Target, a YegP family protein from Cellulophaga: MIKFQIKQGHTYSFKLKSDKGYTLLKSVNFESKEELNQIANNLNNILQERARFERKTNHNGDFTFSLKDENGKILGNSKKYSSEAGMENGIKNLKKTIDFNDYNNTL

Starting antibody Fv: VH: QVQLQQSGAELVKPGASVKISCKASGVIYTNPLINWVKQRPGKGLEWIGQINTLSGKTNYNGKFKGKATLTADKSSSTAYMQLSSLSSEDSAVYFCARLELYVEGPVLLYWGQGTSVTVSS VL: DIQMTQTTSSLSASLGDRVTISCRASQDISNYLNWYQQKPDGTVKLLIYYASYLESGVPSRFSGSGSGTDYSLTISNLEQEDIATYFCQQVRSLPLTFGGGTKLEIK

Modelled complex:
């Protein structure tokens, strides 16, 4: 199950967490509440689209992914994974749908 | 622009079942959280439950467990509510509404036109 | 379950008046309160969310206030189109619950 954490005040951001509470994605900072709201209401659709995930591997063998909007703008970044299988499982867990109970009102 | 189109009015006998549809159309990006609300005069509005039309996951108001069954057809962007074992207490207008997730909390932003169900002997 | 109470079931006022509709929760809902307008033809729209935020496209003569358990909707400079029934709704927790409604009529 994925949970938002929405930071109130000067910076708008979110985290998407697994059912066990592990952070799967940390969002970038957004300039406005309106932008965050638009993204939040589109996340279910964004997460279902294969093209929105950019996978990366560095020389040290670390695997990461980024979530992108339709224009290629980075919406958020994953933690480092030690294996491709671990990273792909992270993406699979992230693709689960967001419901009312997943909303975290940390304003 | 999001629109929710509900099926037409129903006149049914006690003990029967009825299935109401709610079809979403409009913008490409659609939040899948369809809610159902009952309206009787003097009782105000009652939340029945929610369905995530992508996963099929449901949350019910305990008052409507066993009365209402929520389902969805992802391919047609249509949510359904079935009401079983109908009695006069089930005569009402039933709305579907889409829940939107704002930073300031959830809202029921888009509402269907309502479906009148009349249970008569 | 959180009970929502609108003690005034109907209200008459004149064009240009200022009216206030009250809503009380059975427990603290931390401003997770929305206001809806239902026109005589049955159509429903969101007016106010999070107790005091005006939804886009809603006239500025509508405002919301309150905190904790006590909330209100104020309509200034009443217009003919404001003939409707007004419902409060808590969104703090499931099940979502509504007030009984306040029917507004213009003399």
């Amino acid at each position: 199950m994925i949970k938002f954490q929405i930071k109130q005040g000067h910076t708008y951001s979110f985290k998407l967490k697994s059912d066990k509470g592990y952070t799967l994605l940390k969002s970038v900072n957004f300039e406005s509440k309106e932008e965050l709201n638009q993204i939040a209401n589109n996340l279910n659709n964004i997460l279902q689209e294969r093209a929105r995930f950019e996978r990366k591997t560095n020389h040290n063998g670390d695997f990461t992914f980024s979530l992108k909007d339709e224009n290629g703008k980075i919406l958020g970044n994953s933690k480092k994974y030690s294996s491709e299988a671990g990273m792909e499982n992270g993406i699979k867990n992230l693709k689960k749908t967001i419901d009312f109970n997943d909303y975290n009102n940390t304003l | 622009q999001v629109q929710l189109q509900q099926s037409g009015a129903e006149l049914v006998k006690p003990g029967a079942s009825v299935k109401i549809s709610c079809k979403a159309s409009g913008v490409i990006y659609t939040n899948p959280l369809i809610n159902w609300v009952k309206q009787r005069p003097g009782k105000g509005l009652e939340w029945i439950g929610q369905i995530n039309t992508l996963s099929g996951k449901t949350n019910y108001n305990g008052k409507f467990k066993g009365k209402a069954t929520l389902t969805a057809d992802k391919s047609s962007s249509t949510a359904y509510m079935q009401l079983s074992s109908l009695s006069s207490e089930d005569s009402a207008v039933y709305f579907c509404a889409r829940l939107e997730l704002y930073v300031e909390g959830p809202v029921l932003l888009y509402w269907g036109q309502g479906t009148s169900v009349t249970v008569s002997s | 379950d959180i009970q929502m109470t609108q003690t005034t079931s109907s209200l008459s006022a004149s064009l240009g008046d200022r009216v206030t509709i009250s809503c009380r929760a059975s427990q603290d809902i931390s401003n997770y309160l929305n206001w809806y307008q239902q026109k005589p033809d049955g159509t429903v729209k969101l007016l106010i969310y999070y107790a005091s935020y005006l939804e886009s496209g809603v006239p500025s003569r509508f405002s919301g206030s309150g905190s904790g358990t006590d909330y209100s909707l104020t309509i200034s400079n009443l217009e003919q189109e404001d003939i409707a029934t007004y419902f409060c709704q808590q969104v703090r927790s499931l099940p979502l619950t509504f007030g009984g409604g306040t029917k507004l009529e213009i003399k």

The site spans a helical, asparagine-rich stretch of the target from Lys33 to Asn45 and a region around Phe100 and Tyr103. The antibody meets it mostly with heavy-chain loops. Numbering is sequential along each chain. Every structure and binding effect here is computed, not measured. Each mutant is compared with the template, the best design so far.

Problem: What does light-chain p.Tyr32Asp do?

Solution: Predicted binding is about the same, so the template stays. The CDR-L1 tyrosine rests against target Asn105 and hydrogen-bonds to its backbone. Aspartate makes no lasting contact, suggesting that this interaction is dispensable.

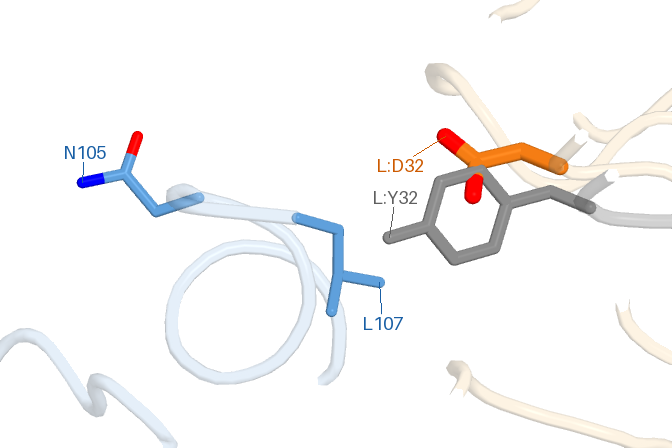
Light-chain p.Tyr32Asp, with the old side chain gray, the new one orange, and target Asn105 and Leu107 blue. These views use one predicted model apiece and draw its polar contacts as dashes; the description keeps to bonds found in a majority of the models.

Problem: How does heavy-chain p.Asn52Leu fare?

Solution: It is a predicted loss. In CDR-H2, asparagine only grazes target Thr97, Ile98 and Asp99. With nonpolar leucine the antibody repositions, and heavy-chain Thr30 and Asn31 lose their hydrogen bonds to target Asn45 and Asn41. The damage may therefore be indirect.

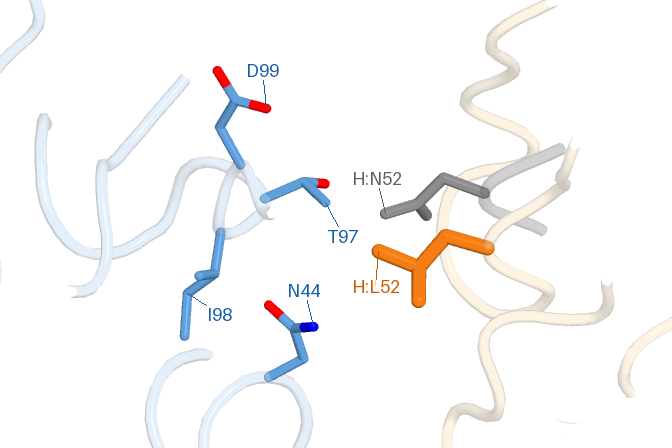
Heavy-chain p.Asn52Leu near target Asn44, Thr97 and Asp99.

Problem: What follows from heavy-chain p.Asn31Phe?

Solution: The mutant is far less likely to bind, by the model. The CDR-H1 asparagine hydrogen-bonds to target Asn41, whereas phenylalanine yields no reliable complex. A bulky ring with no polar group probably suits this spot poorly.

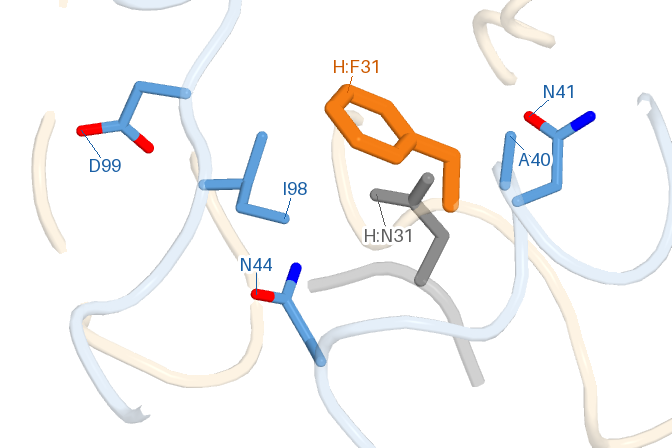
Heavy-chain p.Asn31Phe near target Asn41 and Asn44.

Problem: What about heavy-chain p.Glu100His?

Solution: This is a predicted gain and becomes the template. In CDR-H3, histidine keeps glutamate's packing against target Asn41 but not its hydrogen bond, while heavy-chain Asn31 gains a backbone-to-backbone bond with that same residue. Removing the negative charge may let the loops settle better.

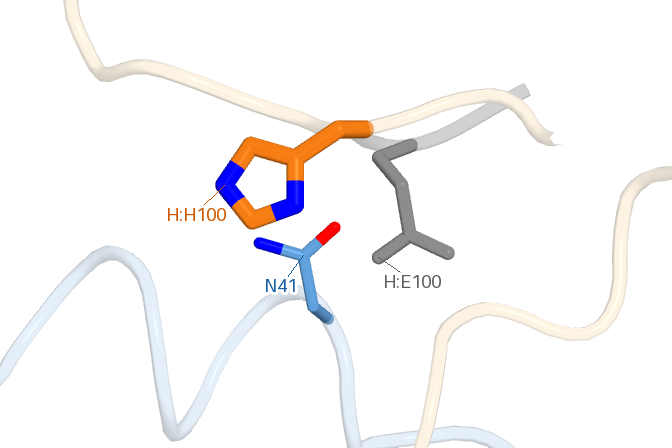
Heavy-chain p.Glu100His beside target Asn41.

Problem: How does heavy-chain p.Thr30Ser compare?

Solution: The predicted loss is large, with no dependable placement of the antibody. Threonine bonds to target Asn45 through its backbone, which serine shares, so the contacts offer no explanation. Its branched side chain may help shape CDR-H1.

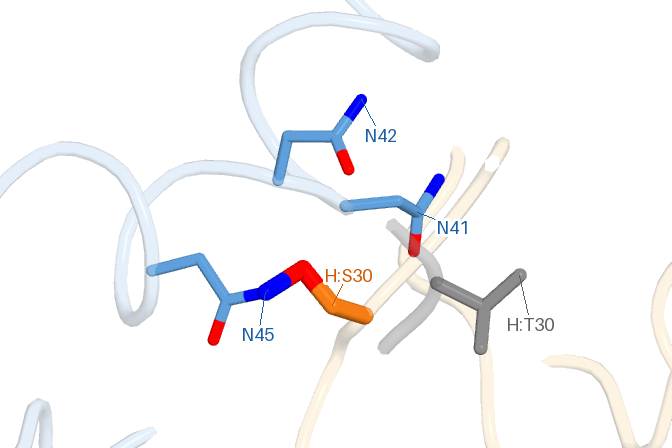
Heavy-chain p.Thr30Ser near target Asn42 and Asn45.

Problem: What happens when heavy-chain p.Tyr29His, p.Leu99Val, p.His100Arg and p.Tyr102Trp are combined?

Solution: By the model, binding becomes far less likely. In the template, heavy-chain Tyr29 lies against target Asn42 and Asn45, and heavy-chain His100 against target Asn41; the other replaced residues only skim the surface. The mutant gives no trustworthy complex, and this result alone cannot assign blame.

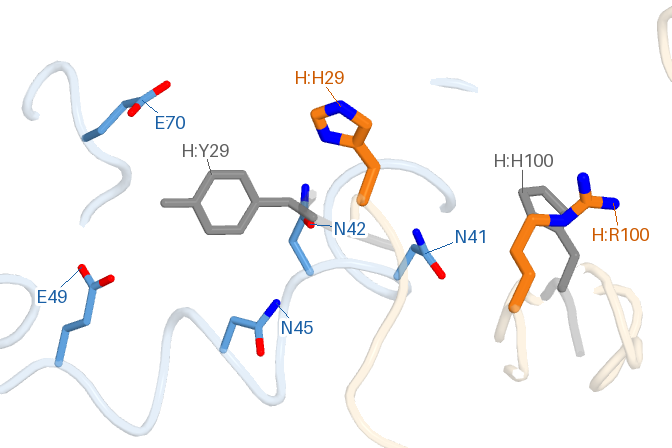
Heavy-chain p.Tyr29His and p.His100Arg near target Asn41, Asn42 and Asn45.

Problem: What is the effect of heavy-chain p.Tyr29Phe?

Solution: It brings a large predicted loss. Phenylalanine keeps tyrosine's contacts with target Asn42 and Asn45, adds a backbone hydrogen bond to the former, and reaches target Glu70. These contacts do not explain the result, though the missing hydroxyl may matter on so polar a surface.

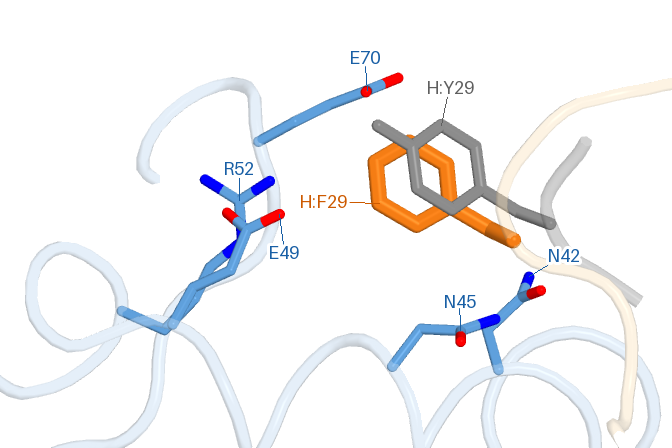
Heavy-chain p.Tyr29Phe near target Asn42, Asn45 and Glu70.

Problem: How do heavy-chain p.Pro32Thr, p.Ser55Arg and p.Leu101Val fare with light-chain p.Tyr50Trp?

Solution: Together they are far less likely to bind, by the model, and the complex is uncertain. In the template, the proline meets target Asn44, the leucine target Asn41 and Tyr103, and the tyrosine target Leu107, while the serine has no stable partner. Any of the mutations could be responsible.

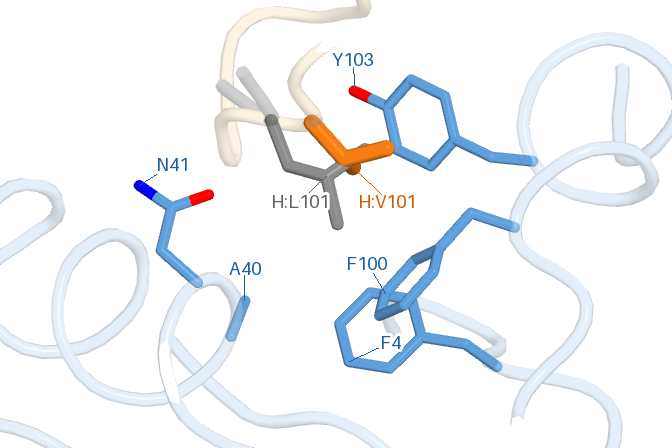
Heavy-chain p.Leu101Val near target Phe4, Asn41 and Tyr103.

Problem: What does light-chain p.Leu94Gln do?

Solution: A large predicted loss follows. In CDR-L3, leucine just brushes target Asn101, whereas glutamine lies against target Phe100. A polar amide may be a poor partner for that ring, but the contacts hardly account for so big an effect.

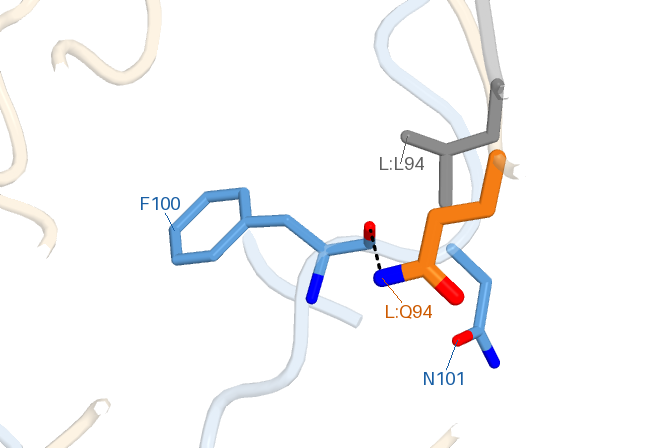
Light-chain p.Leu94Gln beside target Phe100 and Asn101.

Problem: And heavy-chain p.Tyr29His on its own?

Solution: This mutant is far less likely to bind, by the model. Tyrosine's packing with target Asn42 and Asn45 gives way to an unreliable complex, so this mutation alone could explain the earlier combination that included it. With the phenylalanine result, it suggests that both ring size and hydroxyl matter.

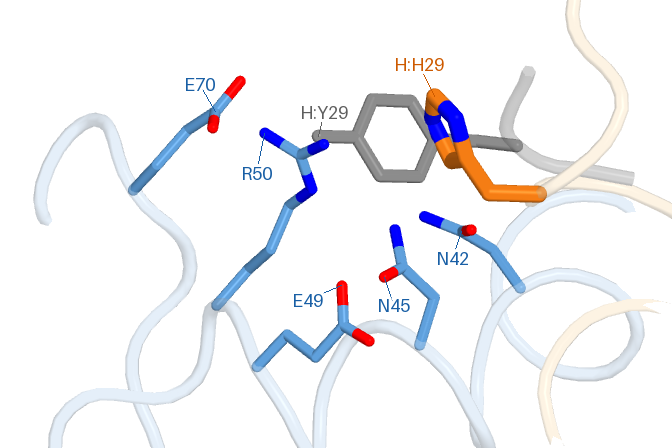
Heavy-chain p.Tyr29His near target Asn42, Asn45 and Glu70.

Problem: What comes of heavy-chain p.Pro106Phe?

Solution: It gives a predicted gain and is carried forward. The CDR-H3 proline touches target Tyr103, and phenylalanine reaches both that residue and target Phe100. The larger ring probably covers more of this aromatic patch.

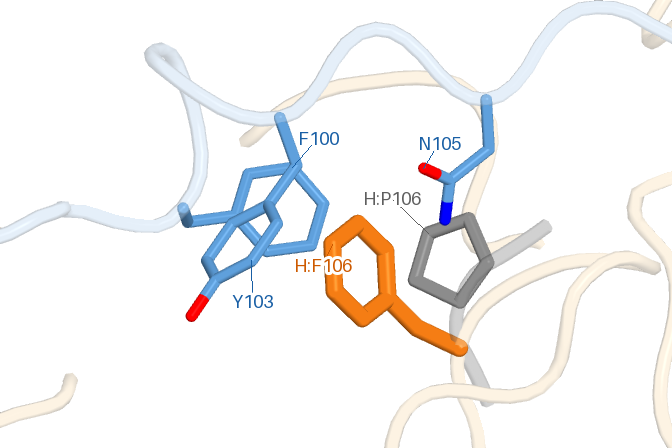
Heavy-chain p.Pro106Phe beside target Phe100 and Tyr103.

Problem: What do heavy-chain p.Ile28Thr, p.Ser55Asn, p.Lys57Met and p.Leu101Phe do together?

Solution: The mutant is more likely to bind, by the model, and becomes the template. Heavy-chain Phe101 keeps leucine's contacts with target Phe4, Asn41 and Tyr103, and extends to target Ile6, Ala40 and Phe100, a largely hydrophobic pocket. Heavy-chain Asn55 retains serine's hydrogen bond to target Thr97 and adds bonds to the backbone of target Lys95 and Lys96.

Methionine trades lysine's contact with target Asp99 for target Met1, Lys96 and Thr97, while neither residue at heavy-chain 28 engages the target. The antibody also moves, and heavy-chain Phe106 leaves target Tyr103. For now, the credit belongs to the group.

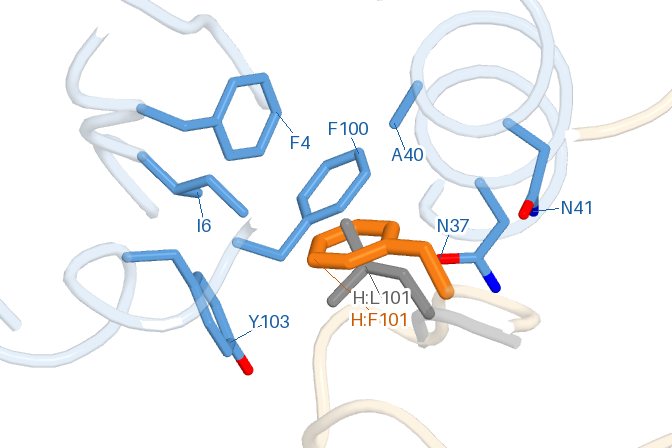
Heavy-chain p.Leu101Phe among target Phe4, Ile6, Ala40, Phe100 and Tyr103.

Problem: How does heavy-chain p.Val103Glu fare?

Solution: The model predicts a large loss. Glutamate keeps valine's contacts with target Lys33, Leu36 and Asn37 but loses the backbone hydrogen bond to target Tyr103, and heavy-chain Phe101 parts from target Ile6. A charge beside the hydrophobic pocket may unsettle CDR-H3.

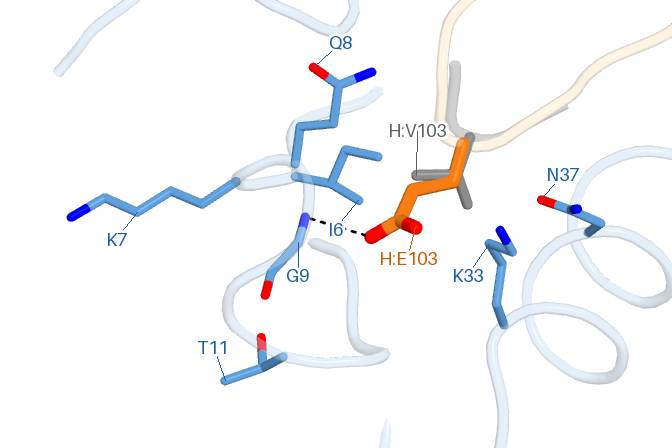
Heavy-chain p.Val103Glu near target Ile6, Lys33 and Asn37.

Problem: What about heavy-chain p.Asn59His?

Solution: By the model, it is less likely to bind. Asparagine hydrogen-bonds to target Asp99, whereas histidine merely grazes target Met1. Heavy-chain Asn55 also loses its bond to target Lys96, so the smaller amide seems to fit this polar edge better.

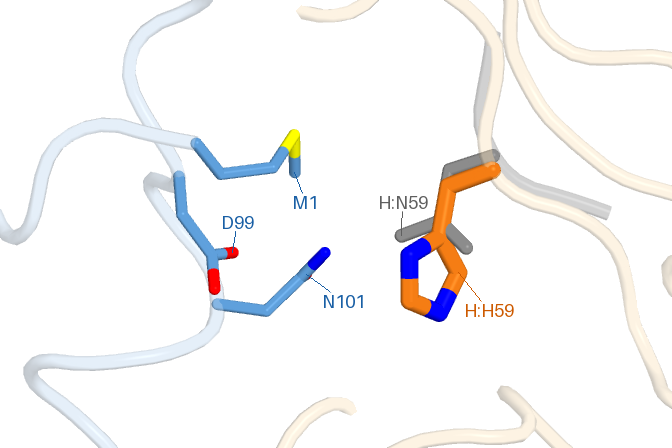
Heavy-chain p.Asn59His near target Met1 and Asp99.

Problem: What does the reversion heavy-chain p.Phe101Leu show?

Solution: The result is a large predicted loss. Leucine keeps most pocket contacts but no longer reaches target Ile6, and heavy-chain Asn55 again loses its bond to target Lys96. This isolates phenylalanine as important in the current template, probably because it fills the pocket more completely.

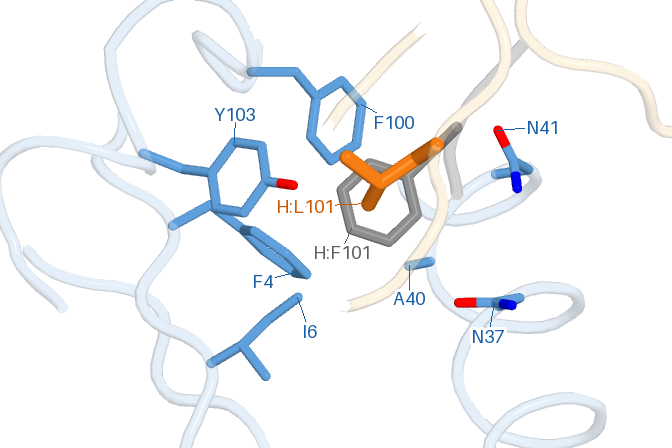
Heavy-chain p.Phe101Leu among target Phe4, Ile6, Phe100 and Tyr103.

Problem: What is the effect of light-chain p.Arg92Lys?

Solution: Predicted binding hardly changes, and the template stays. Arginine skims target Asn105 and lysine skims target Asn101. Both are positive and peripheral, so little seems to be at stake.

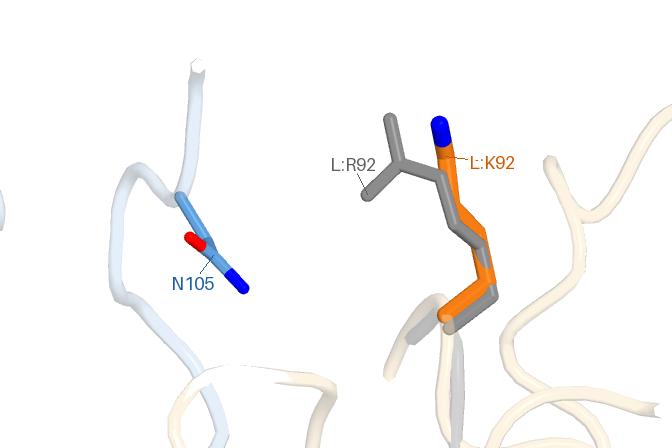
Light-chain p.Arg92Lys near target Asn105.

Problem: How do heavy-chain p.Tyr29Ser, p.Asn55Asp, p.Val103Leu and p.Glu104Gln perform together?

Solution: They amount to a large predicted loss. Serine gives up tyrosine's packing with target Glu70. Aspartate, lacking asparagine's hydrogen-bond donor, holds target Thr97 but loses the backbone of target Lys95 and Lys96. Leucine reaches toward target Gln8 and Tyr12 while losing the backbone bond to target Tyr103, and glutamine forfeits the salt bridge with target Lys33. Their shares cannot be separated.

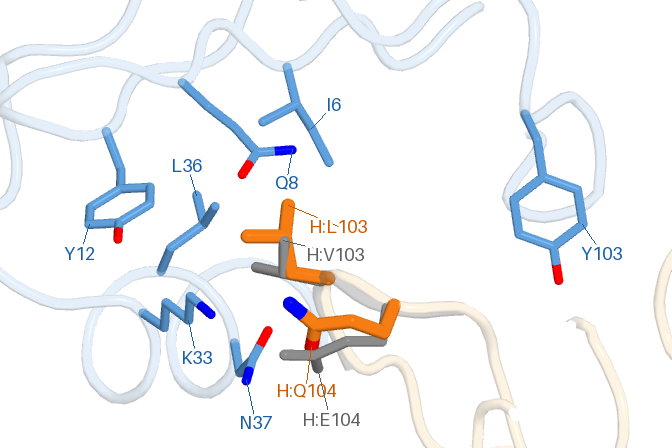
Heavy-chain p.Val103Leu and p.Glu104Gln near target Gln8, Tyr12, Lys33 and Tyr103.

Problem: What does light-chain p.Leu94Ile do?

Solution: The mutant is about as likely to bind, by the model, and is not adopted. Both side chains rest against target Asn101. Given the earlier glutamine result, nonpolar character seems to matter more here than exact shape.

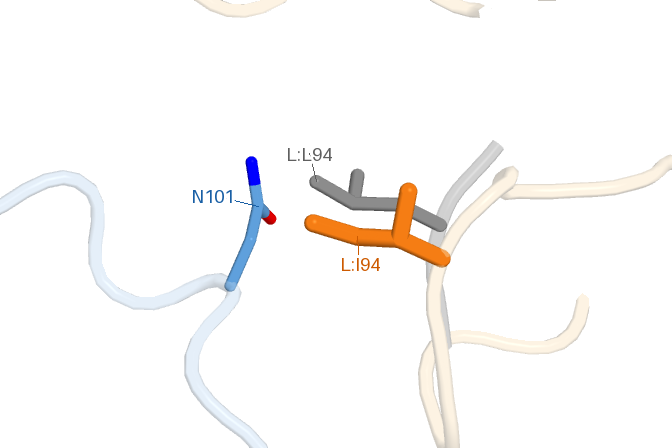
Light-chain p.Leu94Ile beside target Asn101.

The best design carries heavy-chain p.Ile28Thr, p.Ser55Asn, p.Lys57Met, p.Glu100His, p.Leu101Phe and p.Pro106Phe, with the light chain unchanged. By the model, it is far more likely to bind than the starting antibody, and its interface is confidently predicted.

Final sequence: VH: QVQLQQSGAELVKPGASVKISCKASGVTYTNPLINWVKQRPGKGLEWIGQINTLNGMTNYNGKFKGKATLTADKSSSTAYMQLSSLSSEDSAVYFCARLHFYVEGFVLLYWGQGTSVTVSS VL: DIQMTQTTSSLSASLGDRVTISCRASQDISNYLNWYQQKPDGTVKLLIYYASYLESGVPSRFSGSGSGTDYSLTISNLEQEDIATYFCQQVRSLPLTFGGGTKLEIK

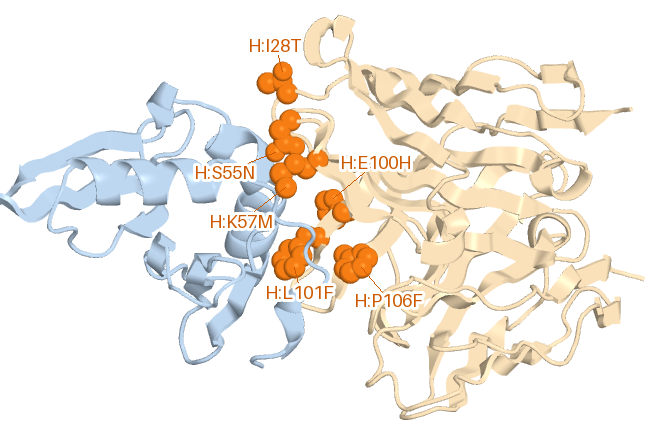
The final complex, with the target pale blue, the antibody pale orange and the mutated side chains as orange spheres.

Against this target, the predictions favor aromatic bulk in CDR-H3, with heavy-chain Phe101 in the pocket around target Phe4, Ile6 and Tyr103, and heavy-chain Phe106 against target Phe100. They prefer valine to glutamate at heavy-chain 103, and histidine to glutamate at heavy-chain 100.

Along the target's asparagine-rich helix, they favor keeping heavy-chain Tyr29, Thr30 and Asn31, where even conservative changes can be costly. In CDR-H2, they favor asparagine at heavy-chain 52 and 59, facing target Thr97 and Asp99. Heavy-chain Asn55, Met57 and the salt-bridging Glu104 also line the interface, though none is tested alone.

The light chain appears more forgiving, provided position 94 stays nonpolar. The predictions argue against shrinking the pocket-filling ring, placing a negative charge at heavy-chain 103, or replacing the interface's hydrogen-bonding asparagines with bulkier side chains.